# Antibody substitutions at the RimM interface

The target is ribosome maturation factor RimM from Syntrophus aciditrophicus: MKFFEIGEIVKSHGLKGRMKAKSYVENGEDLSSVHEAMIVKGKEEPRGYKVRKIVLHKTYFFLELETIDTVESADSLVGSTVLIPEDDRAALSGDEYYWRDLMGLQVVTEEGRFLGRIESIFPTGSNDVYVCAGGSREILLPAISDVILKIDLDKKEMVVRLLPGL

The starting Fv, with heavy (HC) and light (LC) chains each numbered sequentially: VH: QVQLVQSGAEVKKPGASVKVSCKGSGYTFVGSTIHWVRQAPGQRLEWIGEIDPENGDTKYNQKFKGRVTLTVDISASTAYMELSSLRSEDTAVYYCARQSKSSSENSRFIWGQGTLVTVSS VL: DVVMTQSPLSLPVTPGEPASISCRSSQSLWKYPYVLALNWYLQKPGQSPQLLIYGMFLRASGVPDRFSGSGSGTDFTLKISRVEAEDVGVYYCMQFLQAPLTFGQGTKVEIK

Backbone model:
Amino acid sequence: MKFFEIGEIVKSHGLKGRMKAKSYVENGEDLSSVHEAMIVKGKEEPRGYKVRKIVLHKTYFFLELETIDTVESADSLVGSTVLIPEDDRAALSGDEYYWRDLMGLQVVTEEGRFLGRIESIFPTGSNDVYVCAGGSREILLPAISDVILKIDLDKKEMVVRLLPGL
Amino acid sequence: QVQLVQSGAEVKKPGASVKVSCKGSGYTFVGSTIHWVRQAPGQRLEWIGEIDPENGDTKYNQKFKGRVTLTVDISASTAYMELSSLRSEDTAVYYCARQSKSSSENSRFIWGQGTLVTVSS
Amino acid sequence: DVVMTQSPLSLPVTPGEPASISCRSSQSLWKYPYVLALNWYLQKPGQSPQLLIYGMFLRASGVPDRFSGSGSGTDFTLKISRVEAEDVGVYYCMQFLQAPLTFGQGTKVEIK
């Protein structure tokens, strides 16, 4: 399971364990889908918590965690990094990918049919084009949501839909 | 829905081989690693090995070194585990389990129903 | 090999009361920012293992909210806030950070 950094706890806030955190996520994103968080402080072992409430305000967010309900327990987490599961990350914003991370990805259809691997990328005026080769033919995949359905960098896979003419 | 269906129970004599099948449906077969696990009566679960259907790469528990072979038939979405030189202590329920290669899904293992292999003289 | 140690190995319970099961790994099961490679399974009598908790604290689909997972990179706890009769069986923790995949000894939960 991959986790994604969303901020750093900078101080306790109030008397009931609420915390203020510096945000690494963009203003305007909706954090209401975040139900679990992993808390990492320095070199200490990570700890997982259920999220009671999380609210983003421009450059910071307020965080309430189950079992963290006193000033003392909140203060113990100051300086910790806050991470969320990747599933909840997808609800924050669309992902951007470096071209170097896409090179060599296995390209499959929705049905699992192998089409090749990403061998090169070139830009156009409207979208990037991924060159898929090493299968039965070379396929030029426009980097648009109708064609690129899923990218999984850990498993090195790109799931695509072949539109008519491709 | 994701589903793994295994072949039926087997009774074997010592020194024989057994081959258990595991047919998957409802997911991208090459997008997953297939694990094999067994449970002898009264014992903990024990990992046998894994196979990557995309390239056929395998890893084996050293305990089974030389006796286990994992294979796949991609066109049939089926994985196979063959255990040779059977002993009475190989009597167990054998499970296949699917692990997605996707980083968001790779913790949610899906298990087959199990296959009882009985080794007796 | 990563050794997984469960306690207790037997846990008689009274319905309606809380229960807690510990699991400890011989090395950390997380690798920043990836993978808390710990799952909890329930094996009910005569059945295959059923996933309860994945990623240390995430409930699987259909698992009641009386089940919760917590812990660190080496010390893990499964809690049942109010045990029900249907919760009987053997509970296992499993690590999948590295091969060989390894399981705890199991904790048999049964009604007193």
């Amino acid at each position: 399971m991959k986790f994604f950094e969303i901020g750093e706890i900078v101080k306790s806030h109030g008397l009931k364990g609420r915390m203020k955190a510096k945000s690494y996520v963009e203003n305007g994103e909706d954090l209401s889908s975040v139900h679990e968080a992993m808390i990492v402080k320095g070199k200490e072992e990570p700890r997982g918590y259920k999220v009671r409430k999380i609210v983003l305000h421009k450059t910071y967010f307020f965080l309430e965690l189950e079992t963290i309900d006193t000033v003392e327990s909140a203060d113990s987490l100051v300086g910790s990094t806050v991470l969320i599961p990747e599933d909840d990350r997808a609800a924050l914003s669309g992902d951007e990918y470096y071209w170097r991370d896409l090179m060599g990805l296995q390209v499959v259809t929705e049905e699992g049919r192998f089409l090749g691997r990403i061998e090169s990328i070139f830009p156009t005026g409207s979208n990037d084009v991924y060159v898929c080769a090493g299968g039965s033919r070379e396929i030029l995949l426009p980097a648009i949501s109708d064609v690129i359905l899923k990218i999984d960098l850990d498993k090195k896979e790109m799931v695509v839909r072949l539109l008519p003419g491709l | 829905q994701v589903q793994l269906v295994q072949s039926g129970a087997e009774v074997k004599k010592p020194g024989a081989s057994v081959k258990v099948s595991c047919k998957g449906s409802g997911y991208t077969f090459v997008g997953s690693t297939i694990h094999w696990v067994r449970q002898a009566p009264g014992q903990r679960l024990e990992w046998i090995g894994e196979i990557d259907p995309e390239n056929g790469d395998t890893k084996y528990n050293q305990k089974f070194k030389g006796r286990v072979t994992l294979t796949v038939d991609i066109s049939a979405s089926t994985a196979y585990m063959e255990l040779s030189s059977l002993r009475s202590e190989d009597t167990a329920v054998y499970y296949c389990a699917r692990q997605s290669k996707s980083s968001s899904e790779n913790s949610r293992f899906i298990w087959g129903q199990g296959t009882l292999v009985t080794v007796s003289s | 090999d990563v050794v997984m140690t469960q306690s207790p190995l037997s846990l008689p319970v009274t319905p309606g009361e809380p229960a807690s099961i510990s699991c400890r790994s011989s090395q950390s099961l997380w690798k920043y920012p990836y993978v808390l490679a710990l799952n909890w399974y329930l094996q009910k009598p005569g059945q295959s293992p059923q996933l309860l908790i994945y990623g240390m604290f995430l409930r699987a689909s259909g698992v009641p909210d009386r089940f919760s997972g917590s812990g660190s990179g080496t010390d893990f706890t499964l809690k049942i806030s109010r045990v029900e009769a249907e919760d009987v069986g053997v509970y296992y923790c499993m690590q999948f950070l590295q091969a060989p995949l390894t399981f705890g000894q199991g904790t048999k939960v049964e009604i007193k």

All structures and outcomes here come from computation, not from measured affinities.

## The loops around RimM's N-terminus

Is LC V35S positive, negative or null for predicted affinity? Positive, most likely. In CDR-L1, Val35 rests on target Met1 and shares a backbone hydrogen bond with it, whereas serine lies against target Lys2. The pose shifts: LC Trp30 gains target Phe3 and Leu83, and LC Ser28 bonds to target Glu45, perhaps outweighing lost hydrogen bonds to target Glu5 and Glu86. This mutant becomes the running best.

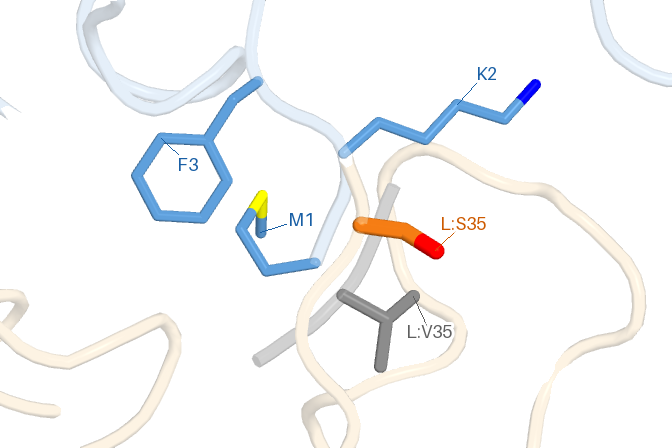
LC V35S beside target Met1, Lys2 and Phe3, with the old side chain gray, the new one orange and target residues blue. Here and below, any dashes link polar atoms that lie close in one sampled model; the description keeps to bonds found in a majority of the models.

Is LC Y34R + LC F96M a predicted improvement over the running best? No, it's a step backward. Arginine keeps LC Tyr34's contacts with target Phe3 but loses target Glu5 and Leu83, suggesting that positive charge does not replace the ring. LC position 96 makes no lasting contact, though an indirect effect is possible.

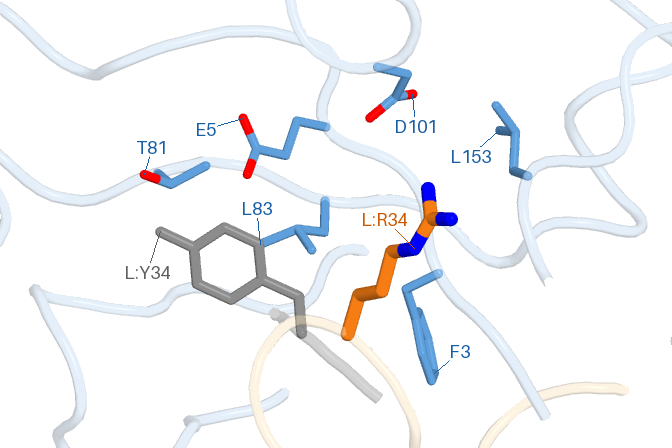
LC Y34R near target Phe3, Glu5 and Leu83.

Is modelled binding stronger or weaker with HC S104D + LC Y54K? Much weaker. In CDR-H3, aspartate pairs with target Lys2 but sits near the like charge of target Glu86. The framework lysine forms a salt bridge to target Asp87, while HC Arg108 loses its own, and the tyrosine's packing against target Met1 disappears. The new charge pairs apparently cost more than they return.

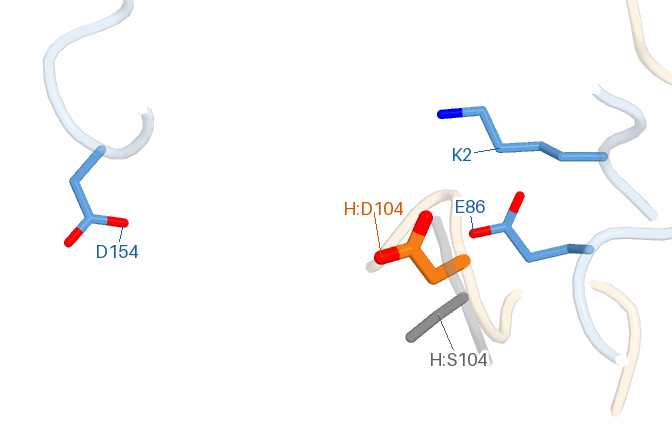
HC S104D near target Lys2 and Glu86.

## The light-chain aromatics and their surroundings

How does LC F57H rate for predicted affinity? Negative, most likely. In CDR-L2, Phe57 spans target Glu36, Ala37, Met38, Gly48 and Pro85. Histidine, in a different pose, retains only Gly48, so a smaller, more polar ring seems less suited to this patch.

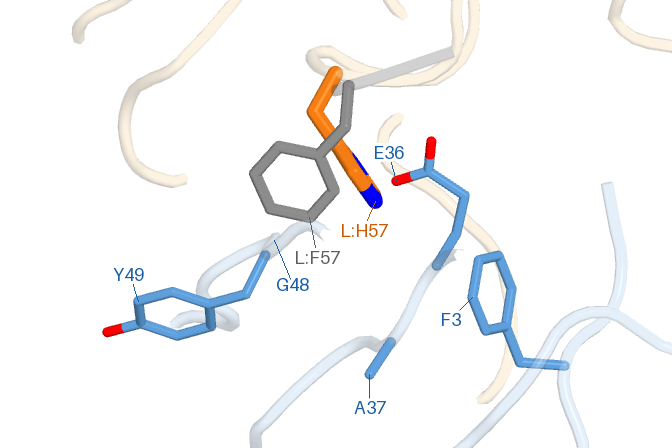
LC F57H near target Glu36, Ala37 and Gly48, with the old binder laid onto the new pose.

Is LC W30Y expected to improve binding? No, it's a large step backward. LC Trp30 covers target Phe3, Met38, Pro46 and Leu83, and with tyrosine the complex cannot be modelled reliably. One ring may be too small for this hydrophobic surface.

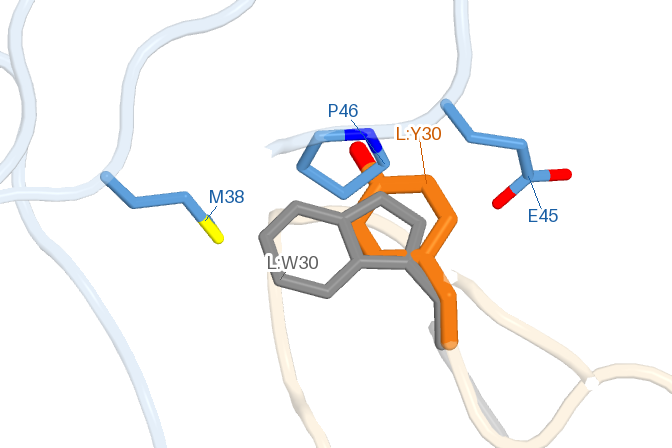
LC W30Y near target Met38, Glu45 and Pro46, with the old binder laid onto the new pose.

Stronger or weaker: what is predicted for HC S107G + LC Y34E? Far weaker, with no dependable pose. Glycine removes the hydroxyl available to bond with target Met1's backbone. Glutamate replaces a ring that packs against target Phe3 and Leu83, and it may repel target Glu5. Either substitution could be responsible.

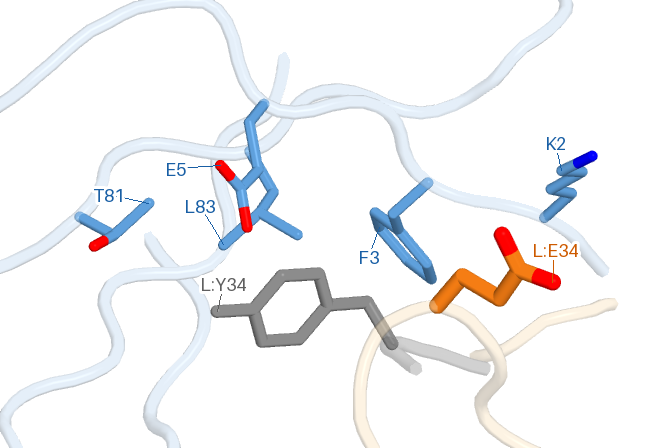
LC Y34E near target Phe3, Glu5 and Leu83.

Is LC L97F positive, negative or null for computed affinity? Negative, most likely. Neither side chain at this CDR-L3 position steadily touches RimM, so direct contacts do not explain the result. The pose shifts, separating HC Ser103 from target Lys2 and LC Phe57 from target Pro85.

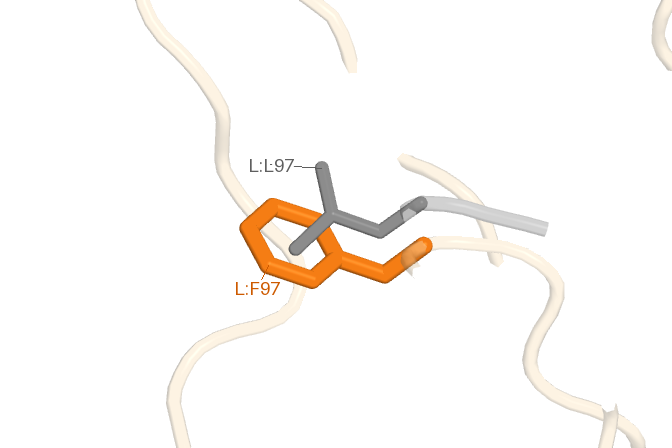
LC L97F, with no target residue close enough to draw.

Does HC S104N + LC Y34N + LC Y54T improve predicted binding? No, it's on par, and the running best stays. HC Asn104 gains a hydrogen bond to target Glu86. LC Asn34 keeps the backbone bond to target Phe3 but loses target Glu5 and Leu83, while LC Thr54 loses target Asp87 and only grazes Met1. Gains and losses may cancel.

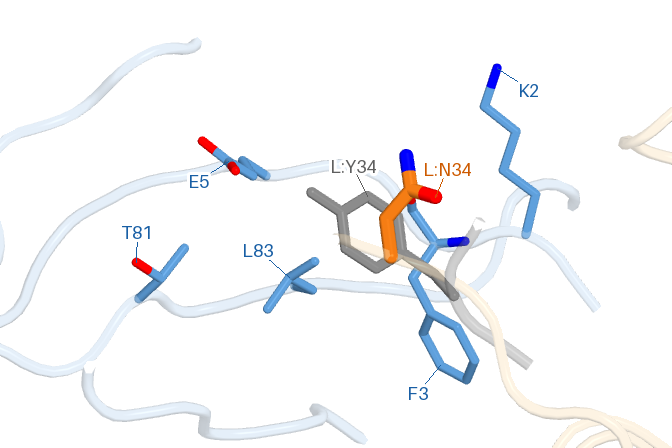
LC Y34N near target Lys2, Phe3 and Glu5.

Is LC W30H expected to bind more strongly or more weakly? Much more weakly. No convincing pose emerges without tryptophan's cover of target Phe3, Met38, Pro46 and Leu83. Like tyrosine, histidine probably offers too little nonpolar surface.

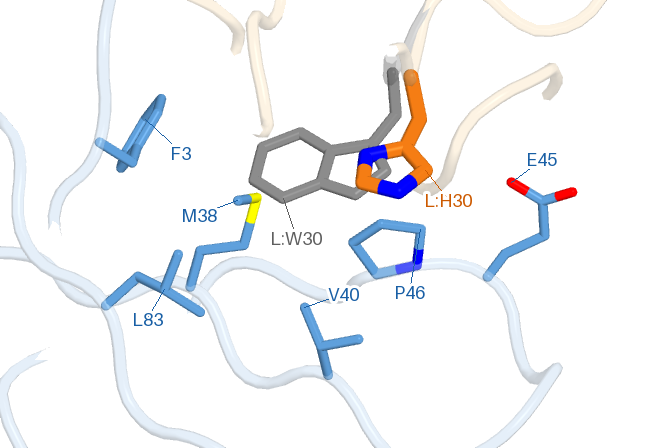
LC W30H near target Phe3, Met38, Pro46 and Leu83.

## CDR-L1's backbone and the adjoining loops

How does HC S104T + LC L36I + LC F57S rate for modelled affinity? Strongly negative, most likely, and the binder's placement is uncertain. Losing the LC Phe57 ring is a plausible cause. However, LC Leu36 bonds backbone to backbone with target Met1 and HC Ser104 brushes target Met1 and Asp87, so the other substitutions may contribute.

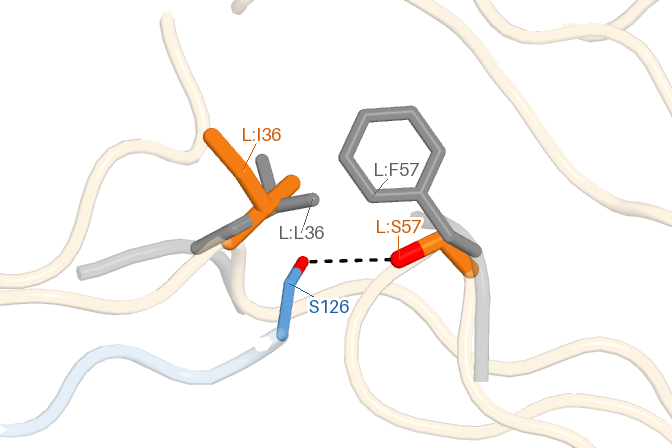
LC F57S + LC L36I with target Ser126, the old binder laid onto the new pose.

Is LC Y34T + LC A37P a predicted improvement? No, it's a long step backward, leaving no trustworthy pose. Threonine lacks tyrosine's reach toward target Glu5 and Leu83. LC Ala37 has no stable target contact, but proline there could distort CDR-L1.

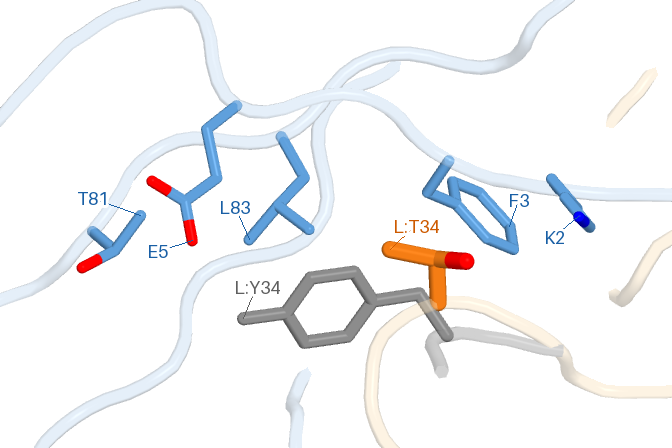
LC Y34T near target Phe3, Glu5 and Leu83.

Which word fits the computed binding of LC L36Y + LC F57E, stronger or weaker? Weaker, by far, with no reliable pose. Tyrosine adds bulk where the loop's backbone meets target Met1, and glutamate replaces a ring lying beside target Glu36. Crowding, repulsion and lost packing are all possible causes.

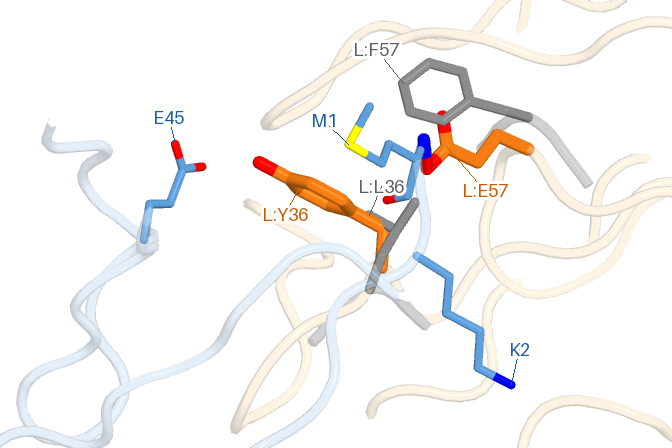
LC F57E + LC L36Y near target Met1, Lys2 and Glu45, with the old binder laid onto the new pose.

Is HC S103Y + HC S107F + LC Y54H positive, negative or null for predicted affinity? Very negative, most likely, and the model settles on no clear complex. The HC serines contact target Lys2 and Met1, where large rings may not fit. Histidine could also disturb LC Tyr54's contacts with target Met1 and Asp87.

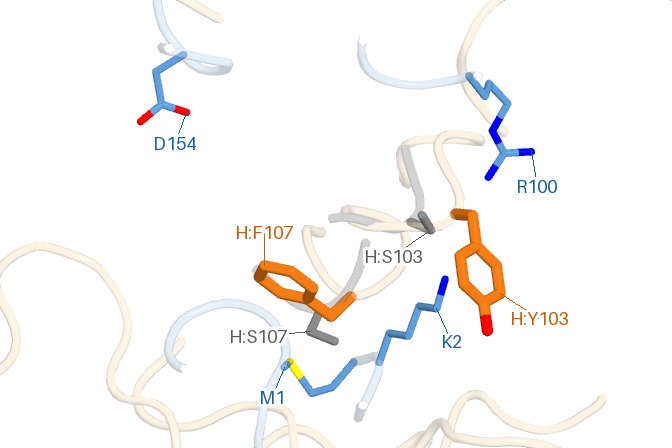
HC S103Y + HC S107F near target Met1 and Lys2.

Is LC S35A + LC L36P expected to improve on the running best? Yes, an improvement, and both substitutions carry forward. In a different pose, the backbone bond to target Met1 passes from LC position 36 to Ala35, which packs against target Phe3 instead of Lys2. LC Pro36 meets target Pro46. Proline lacks a backbone NH and restricts the loop, which may favor this arrangement, but neither substitution is tested alone.

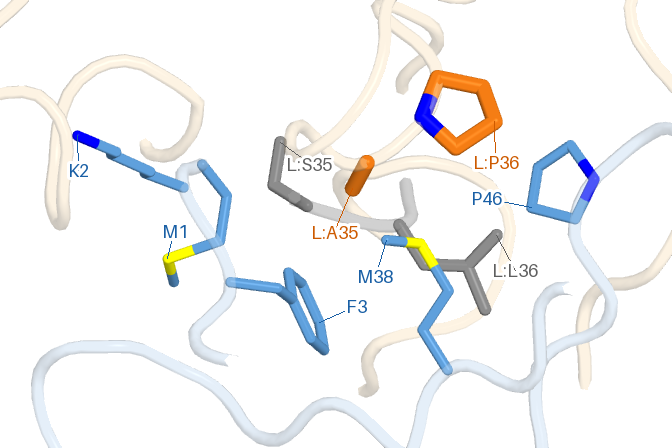
LC S35A + LC L36P near target Met1, Phe3 and Pro46.

## The heavy-chain loops and their light-chain partners

Is predicted binding stronger or weaker with HC S103E + LC L58S? Much weaker. HC Ser103 bonds to target Lys2's backbone and to target Glu86, while LC Leu58 lies against target Phe3 and Glu36. Both replacements merely skim target Met1, and in the shifted pose HC Asn106 and Ser107 lose their bonds to it. Repulsion from target Glu86 and lost hydrophobic packing may both matter.

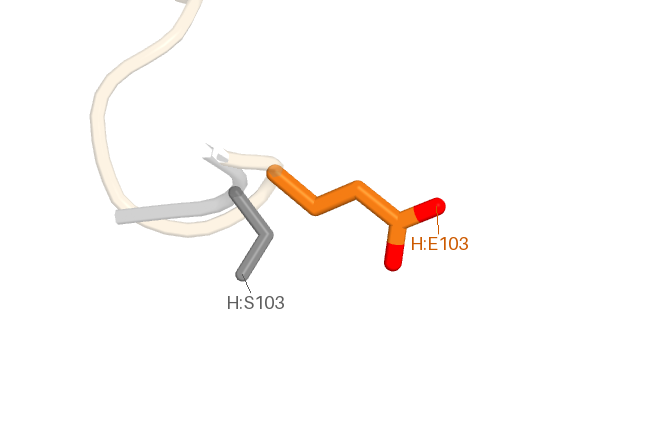
HC S103E, with the old binder laid onto the new pose and no target residue close enough to draw.

How does HC Y27H + HC V30Y + LC L97F rate for predicted affinity? Positive, most likely, making it the running best. None of the replaced residues steadily touches RimM. In CDR-H1, His27 now meets target Val131 and hydrogen-bonds to target Glu138, while Tyr30 lies against target Phe122 and Leu140. LC Phe97 still makes no lasting contact and is unfavorable alone in the earlier background, so the added heavy-chain patch is the likelier explanation.

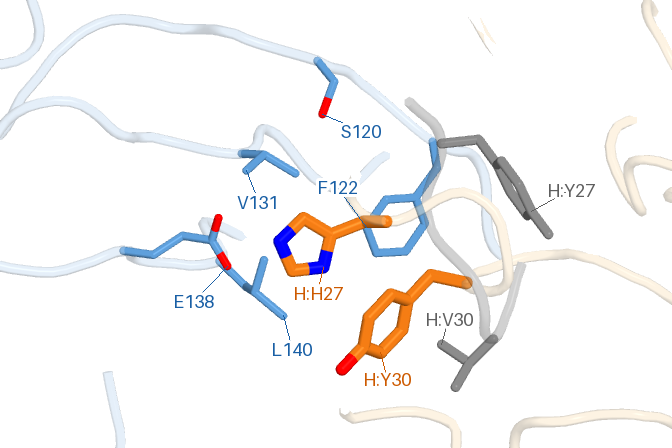
HC Y27H + HC V30Y near target Phe122, Val131, Glu138 and Leu140, with the old binder laid onto the new pose.

## The whole interface

The overall best, HC Y27H + HC V30Y + LC V35A + LC L36P + LC L97F, has a confidently modelled interface and is predicted to bind far better than the start: VH: QVQLVQSGAEVKKPGASVKVSCKGSGHTFYGSTIHWVRQAPGQRLEWIGEIDPENGDTKYNQKFKGRVTLTVDISASTAYMELSSLRSEDTAVYYCARQSKSSSENSRFIWGQGTLVTVSS VL: DVVMTQSPLSLPVTPGEPASISCRSSQSLWKYPYAPALNWYLQKPGQSPQLLIYGMFLRASGVPDRFSGSGSGTDFTLKISRVEAEDVGVYYCMQFFQAPLTFGQGTKVEIK

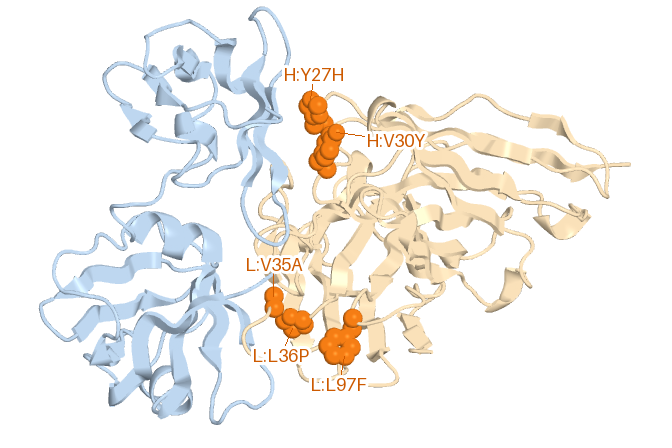
The final complex, with RimM pale blue, the binder pale orange and side chains that differ from the start as orange spheres.

What does RimM want from a binder? The predictions favor large hydrophobic rings in the light chain: Trp30, which ends up near target Val40 and Pro46, and Phe57 against target Phe3 and Met38. They favor backbone hydrogen bonds to the target's first three residues, supplied by LC Pro33, LC Ala35 and HC Ser103, with LC Pro36 and Leu58 packing nearby. Small polar side chains appear to suit HC positions 103 and 107, while HC His27 and Tyr30 together extend the interface to the patch around target Phe122 and Glu138.

The predictions disfavor smaller or more polar replacements for LC Trp30 and Phe57. Combined substitutions also argue, less directly, against rings at HC 103 and 107 and acidic side chains near target Glu5, Glu36 or Glu86. Tyrosines at LC 34 and 54 are reasonable to keep, although one mutant replaces both and stays level.